# A minibinder on the strands of a Cecembia lipocalin-like protein

The surface covered by the binder was a stretch of β-strands rich in aromatic side chains, bordered by loops and short helical segments that carried several charged residues. It belonged to a lipocalin-like domain-containing protein from Cecembia, and the binder was a 68-residue miniprotein. All structures and binding effects described here were computational predictions, with no experimental measurement behind them.

Target sequence: MKRLLAIVMMLAFSCSEKEEMPNSKLWGEWEAAYFAEDLGFESVNRYIFLPDGTYFYEWGYRLLGETDMTGYHNVWTGSYLTAGDQLTLQTLRVFTPPSHVTRPPFVPKDQMEEKPVSPAETNRFQFQISANRATLTVRSPQMGMEGAIFLRVD

Starting binder: MKKRYEVKAKRFLAHFVYNILKGYYLGEEDFSVDVFYDEDKEVLVVDVYNPPEDVEDVIEYIRELVEN

The two are predicted to dock like this:
Amino acid sequence: MKRLLAIVMMLAFSCSEKEEMPNSKLWGEWEAAYFAEDLGFESVNRYIFLPDGTYFYEWGYRLLGETDMTGYHNVWTGSYLTAGDQLTLQTLRVFTPPSHVTRPPFVPKDQMEEKPVSPAETNRFQFQISANRATLTVRSPQMGMEGAIFLRVD
Amino acid sequence: MKKRYEVKAKRFLAHFVYNILKGYYLGEEDFSVDVFYDEDKEVLVVDVYNPPEDVEDVIEYIRELVEN
Repeated sequence: MKRLLAIVMMLAFSCSEKEEMPNSKLWGEWEAAYFAEDLGFESVNRYIFLPDGTYFYEWGYRLLGETDMTGYHNVWTGSYLTAGDQLTLQTLRVFTPPSHVTRPPFVPKDQMEEKPVSPAETNRFQFQISANRATLTVRSPQMGMEGAIFLRVD
Repeated sequence: MKKRYEVKAKRFLAHFVYNILKGYYLGEEDFSVDVFYDEDKEVLVVDVYNPPEDVEDVIEYIRELVEN
């Protein structure tokens, strides 16, 4: 009886959320990774888009087969907006390792230092999310090249 | 003013190289960068507009990170 009530409540909750938010397809975590054989680490670029309009861009290193980063070279955060296939990122805060740490895997997030950003940086990209929502492609007009492909990991 | 650099790296790293440079020089007035792949040379070509004085040090650092 209690399991039936929980199922009904989940179905009713799902029905009440039928209205799709304009950029809900983008919400989540996306990674592009490659194994840097000479370093013995996987190098990972990650975008995180939150429903409240906050984004993170992360560049980190992890051991092959692990999900958590051993350390980070860069973390950016700020706000994002979408309009059609346009993605606008406003970078408000930037974090880097201490200046004496210059080699992978760098440092965990709690050892990073905030770098000043003034004025805030705005970047515009074109983006596309695949029909099954498994891939995010990001292009920049300034790059004049193929886009970067990120895989959903959340 | 424009300076051109070549980075021996795989094509799919172009966005990565672009982001490193943008991150280093966030907020720098008139700085911009284009990154594209040259098929014949098998390199990323990095065009930097209004380069800061230390840009060549950053390019060399990028090479150490992506050419390994």

In the starting model, the binder's first helix lay across target residues Y34, N45, Y47, Y57, W59, W76 and F125. The loop after it reached toward the target's V94 and E121, and the second helix met the target's W59, H73 and P104. Each round altered the best design so far and was judged against it.

## Round 1: L26G

L26G in the binder was expected to lower affinity for the target. From the loop after the first helix, the leucine had rested against the target's V94, V117 and E121. With glycine, the complex could not be modelled reliably. Removing the side chain probably gave up nonpolar contact and may also have loosened the loop. The starting design was kept.

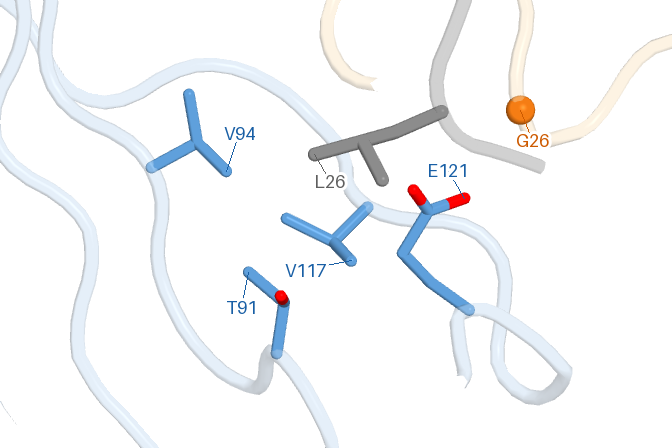
L26G near target T91, V94, V117 and E121, with the old side chain in gray, the new in orange and target residues in blue. Throughout, dashed lines are the polar contacts of just the one model drawn; a bond that most other predictions lack is treated as absent in the text.

## Round 2: V35F

The predicted affinity of the V35F variant, set against the starting design, came out about even. The valine, on the binder's second strand, had only grazed the target's M143 and M145. The variant's placement was uncertain, so there was no evidence that the larger ring found anything more to touch. Valine stayed.

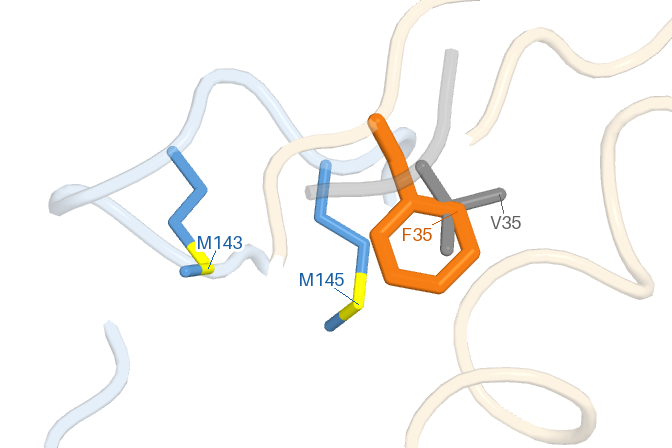
V35F beside target M143 and M145.

## Round 3: Y61F

Introduced into the starting design, Y61F produced a predicted gain in binding. The tyrosine, on the binder's second helix, had leaned on target H73 and hydrogen-bonded to it. Phenylalanine kept the packing and extended it to target W59 and F106, while binder Y24 took up a hydrogen bond to H73. On the first helix, F16 gained contact with target A148 and H15 lost contact with target V138.

Dropping the hydroxyl may have let the ring settle among aromatic neighbours without leaving the target's histidine unpartnered. This variant became the best design so far.

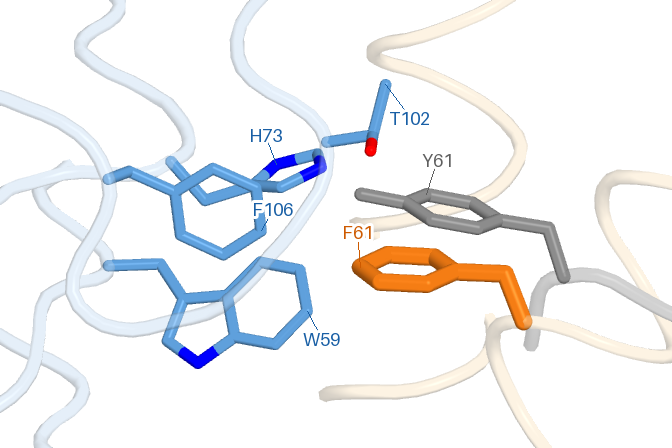
Y61F among target W59, H73, T102 and F106.

## Round 4: F16H

F16H was expected to weaken binding. The phenylalanine, on the first helix, had sat against the target's A32, N45, A148 and F150. Histidine formed a hydrogen bond to N45 and touched target W59, but lost both alanines and F150. The bond from binder Y24 to target H73 also disappeared. A new polar interaction apparently could not repay the loss of a larger hydrophobic ring, and the mutation was dropped.

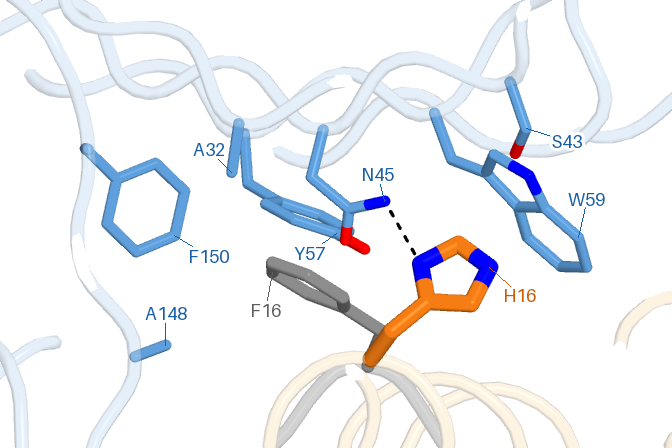
F16H with target A32, N45, W59, A148 and F150.

## Round 5: F12I and I20W

The variant carrying F12I and I20W came out far behind the best design so far in predicted affinity. On the first helix, F12 had contacted target Y34 and I20 had contacted target W59. No dependable arrangement emerged for the variant. Losing one ring or crowding in another could each have done harm, but their effects could not be separated. Neither was retained.

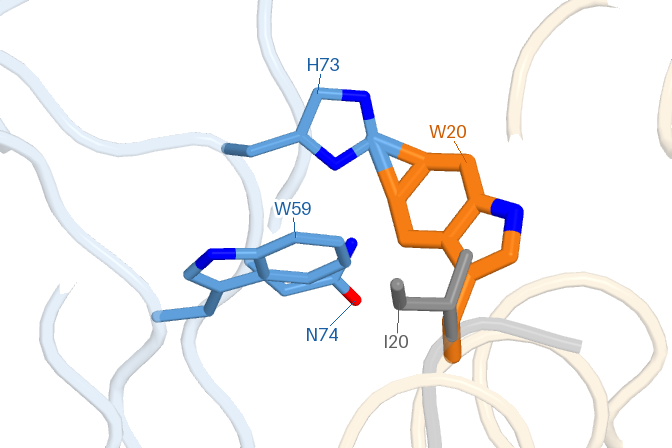
I20W near target W59, H73 and N74.

## Round 6: L65Y

L65Y produced a large predicted loss in binding. The leucine, near the end of the second helix, had fitted against the target's W59 and Y61, while its backbone hydrogen-bonded to target Y34. The tyrosine variant could not be placed with confidence. A longer, rigid side chain with a polar tip may have been hard to accommodate there, and leucine remained.

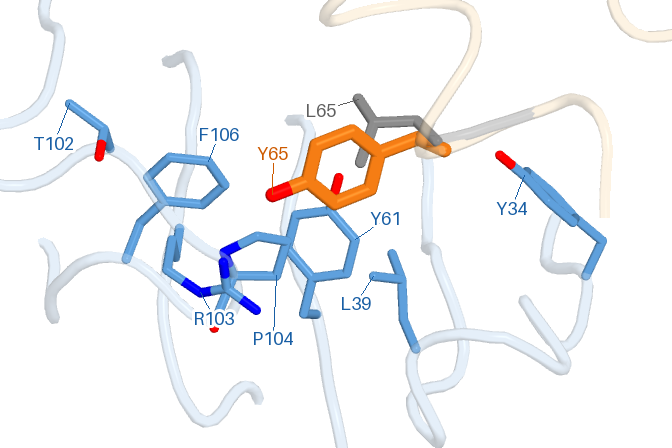
L65Y laid onto the earlier design's pose, near target Y34, L39, Y61 and P104.

## Round 7: H15Y and I20T

Together, H15Y and I20T were expected to lower affinity sharply. Binder H15 had hydrogen-bonded to target Y47 while lying against F125, M145 and A148, and binder I20 had covered part of target W59. The variant's binding geometry was unresolved. Tyrosine would have changed the reach of the hydrogen-bonding group, and threonine offered less nonpolar surface, so either could have contributed. Both were discarded.

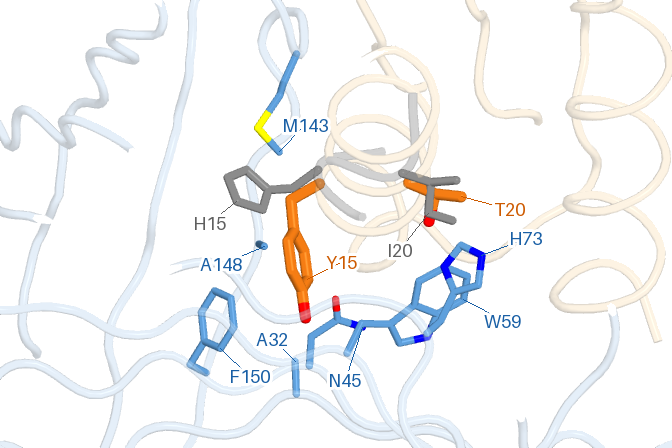
H15Y and I20T with target A32, N45, W59, H73, A148 and F150.

## Round 8: F16Q and I20W

In predicted affinity, the combination of F16Q and I20W fell behind the best design so far. It replaced the binder ring beside target A32, A148 and F150 with a flexible amide, and enlarged the side chain facing target W59. No trustworthy model of the complex resulted. The loss agreed with round 4 in favoring phenylalanine at position 16, although the tryptophan might have shared the blame. The pair was set aside.

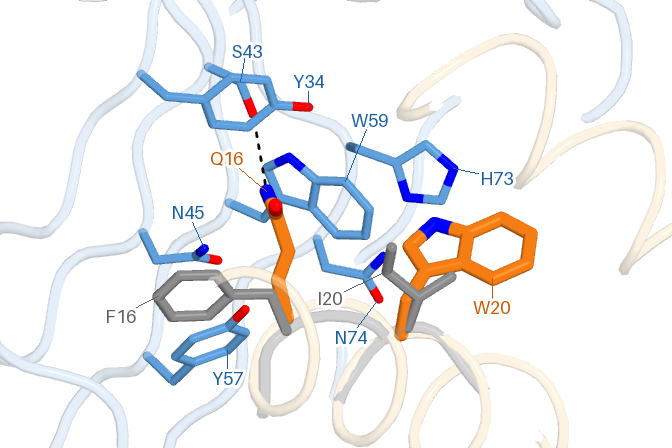
F16Q and I20W with target Y34, N45, Y57, W59 and H73.

## Round 9: N19F

Introduced into the best design so far, N19F produced a steep drop in computed binding. The asparagine, on the first helix, had hydrogen-bonded to target Y47 and nestled against Y57 and W76. The variant had no well-defined position on the target. Although the surroundings were aromatic, the site seemed to call for a compact polar group able to pair with the tyrosine hydroxyl. Asparagine was kept.

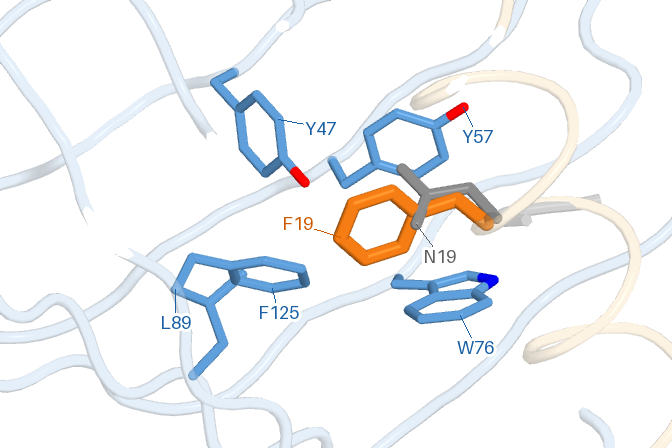
N19F among target Y47, Y57, W76, L89 and F125.

## Round 10: N19I and I20F

N19I with I20F was expected to reduce affinity greatly. Isoleucine was much closer to asparagine in size than phenylalanine had been, but it was equally unable to hydrogen-bond to target Y47. Next door, a bulkier ring replaced the side chain touching target W59. The prediction did not settle on a credible complex. The result was consistent with a need for the polar contact, without isolating it, and neither mutation went forward.

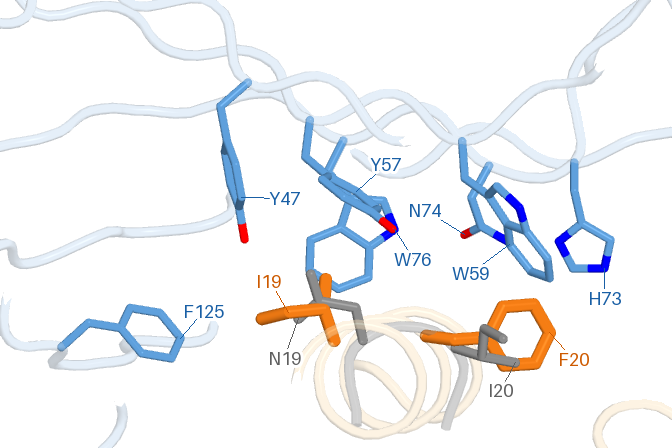
N19I and I20F laid onto the earlier design's pose, near target Y47, Y57, W59 and W76.

## Round 11: A14E and L26Q

The modelled affinity of the variant with A14E and L26Q came out behind that of the best design so far. Binder A14 had merely brushed target M145, and L26 had lain against target T91, V94 and E121. The variant bound in a different arrangement, with E14 touching target W59 and hydrogen-bonding to N74, and Q26 making no lasting contact. The glutamate's new partners therefore reflected a repositioned binder, and could not be read as additions to the old interface. Both mutations were dropped.

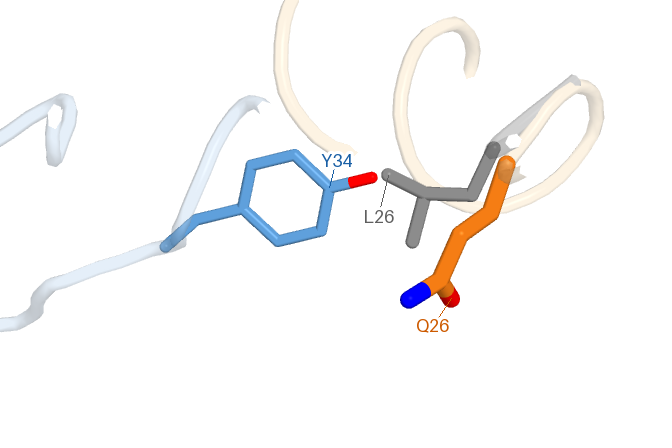
L26Q, with the old binder laid onto the new pose, near target Y34.

## Round 12: F16S

F16S produced a large loss in predicted binding. Serine was too short to fill the space that the binder's ring had occupied beside target A32, N45, A148 and F150, and the variant could not be docked convincingly. It fared worse than histidine had, suggesting that bulk mattered here as well as hydrophobicity. Phenylalanine stayed.

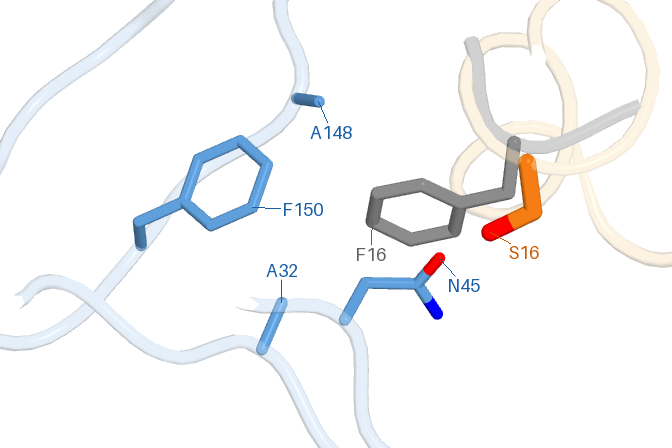
F16S laid onto the earlier design's pose, beside target A32, N45, A148 and F150.

## Round 13: F61L

F61L in the binder was expected to lower affinity severely. The ring introduced in round 3 had contacted target W59, H73 and F106, whereas the leucine variant's placement was doubtful. Since both tyrosine and leucine were predicted to do worse than phenylalanine, the site appeared to prefer a flat aromatic face without a hydroxyl. F61 was retained.

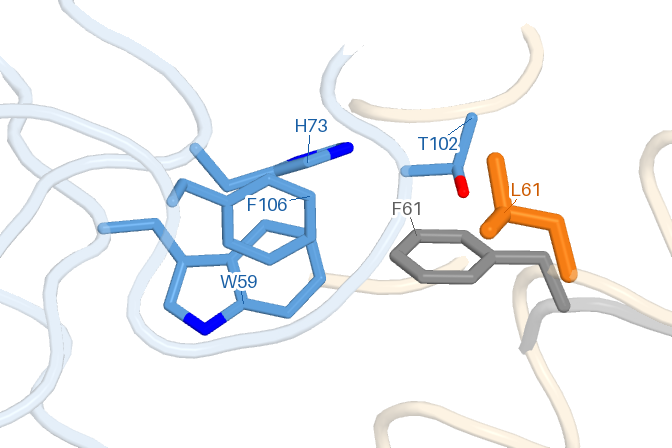
F61L among target W59, H73, T102 and F106.

## Round 14: L13H and L26M

The predicted affinity of the variant with L13H and L26M came out far ahead of the best design so far. On the first helix, H13 touched target Y34 just as leucine had. In the loop, M26 preserved the contacts with target T91, V94 and E121 and added W76 and V117. Binder K22 exchanged its salt bridge with target E121 for a hydrogen bond and packing with N123. Binder F16 gained target Y34, while F61 lost target F106.

Methionine's longer, flexible nonpolar chain plausibly followed this surface better than leucine's branched one. Neither mutation was tested alone, however, so the gain belonged to the pair, and both were carried forward.

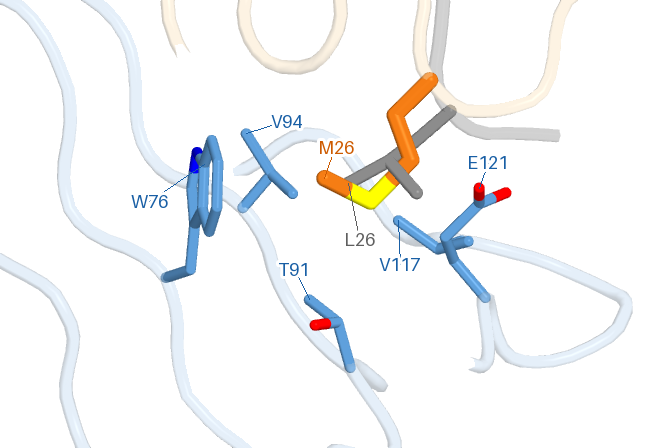
L26M against target W76, T91, V94, V117 and E121.

## Round 15: E64L

E64L produced essentially no net change in predicted binding. The glutamate, on the second helix, had touched target L39 and formed a salt bridge with R103. Leucine gave up the bridge and lay against target D38 and L39, while neighbouring binder L65 gained L39 and lost Y34. The extra packing may have offset the lost charge pair. With no clear advantage to the mutation, glutamate remained.

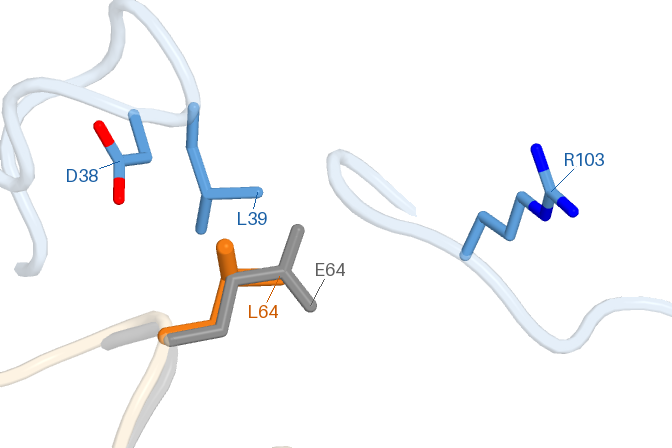
E64L beside target D38, L39 and R103.

## Round 16: H15Q

H15Q was expected to weaken binding substantially. The binder's histidine had hydrogen-bonded to target Y47 and packed against it, along with F125, V138, A148 and F150. Glutamine touched only target M143 and A148. Binder F16 lost target Y34, and K22 left target N123 to resume its salt bridge with E121. Glutamine can often mimic histidine's hydrogen bonding, but here the shape of the small ring seemed necessary to position the polar group. Histidine was kept.

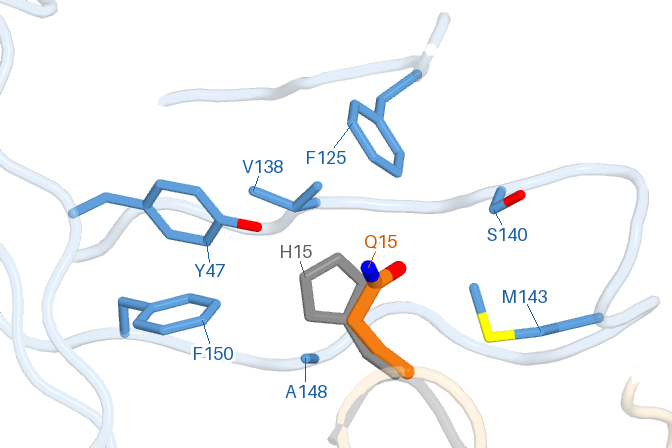
H15Q with target Y47, F125, V138, M143, A148 and F150.

## Round 17: D30G

The computed affinity of the D30G variant came out roughly level with the best design so far. Neither aspartate nor glycine at this binder loop position made persistent contact with the target, which probably explained the indifference. The mutation was not adopted.

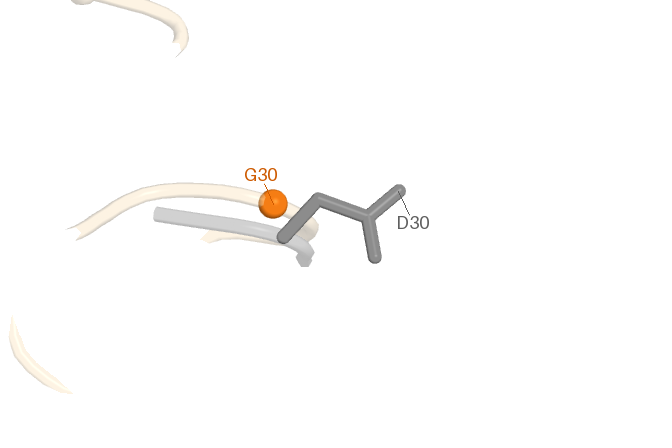
D30G, with no target residue close enough to be drawn.

## The final design

The best design overall was the one from round 14, carrying L13H, L26M and Y61F. It was predicted to bind far better than the starting design, and its interface was modelled with confidence.

Final binder: MKKRYEVKAKRFHAHFVYNILKGYYMGEEDFSVDVFYDEDKEVLVVDVYNPPEDVEDVIEFIRELVEN

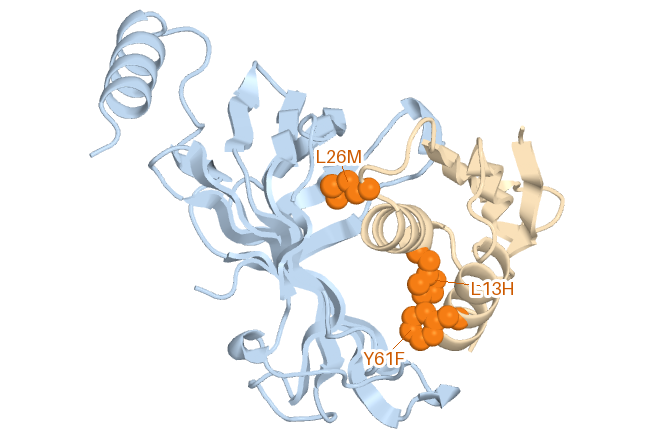
The final complex, with the target in pale blue, the binder in pale orange and side chains that differ from the start as orange spheres.

## What the target wanted from a binder

The predictions favored a closely fitted trio on the binder's first helix: histidine at 15 and asparagine at 19, both hydrogen-bonded to target Y47, and phenylalanine at 16 against target A32, A148 and F150. Every variant that altered one of these was predicted to bind less well. Isoleucine at binder position 20, against target W59, was also best left alone, although it was only ever changed in combination.

On the second helix, the models preferred phenylalanine at 61, beside target W59 and H73, and leucine over tyrosine at 65. In the loop they favored a nonpolar side chain at 26, reaching target W76, V94 and V117, with methionine best when accompanied by histidine at 13. Binder positions 30, 35 and 64 tolerated the substitutions tried.

The changes to avoid, on these predictions, were shrinking the side chains at binder positions 16, 26 and 61, making 16 polar, and placing a bulky ring at 19 or 65 merely because the nearby target surface was aromatic.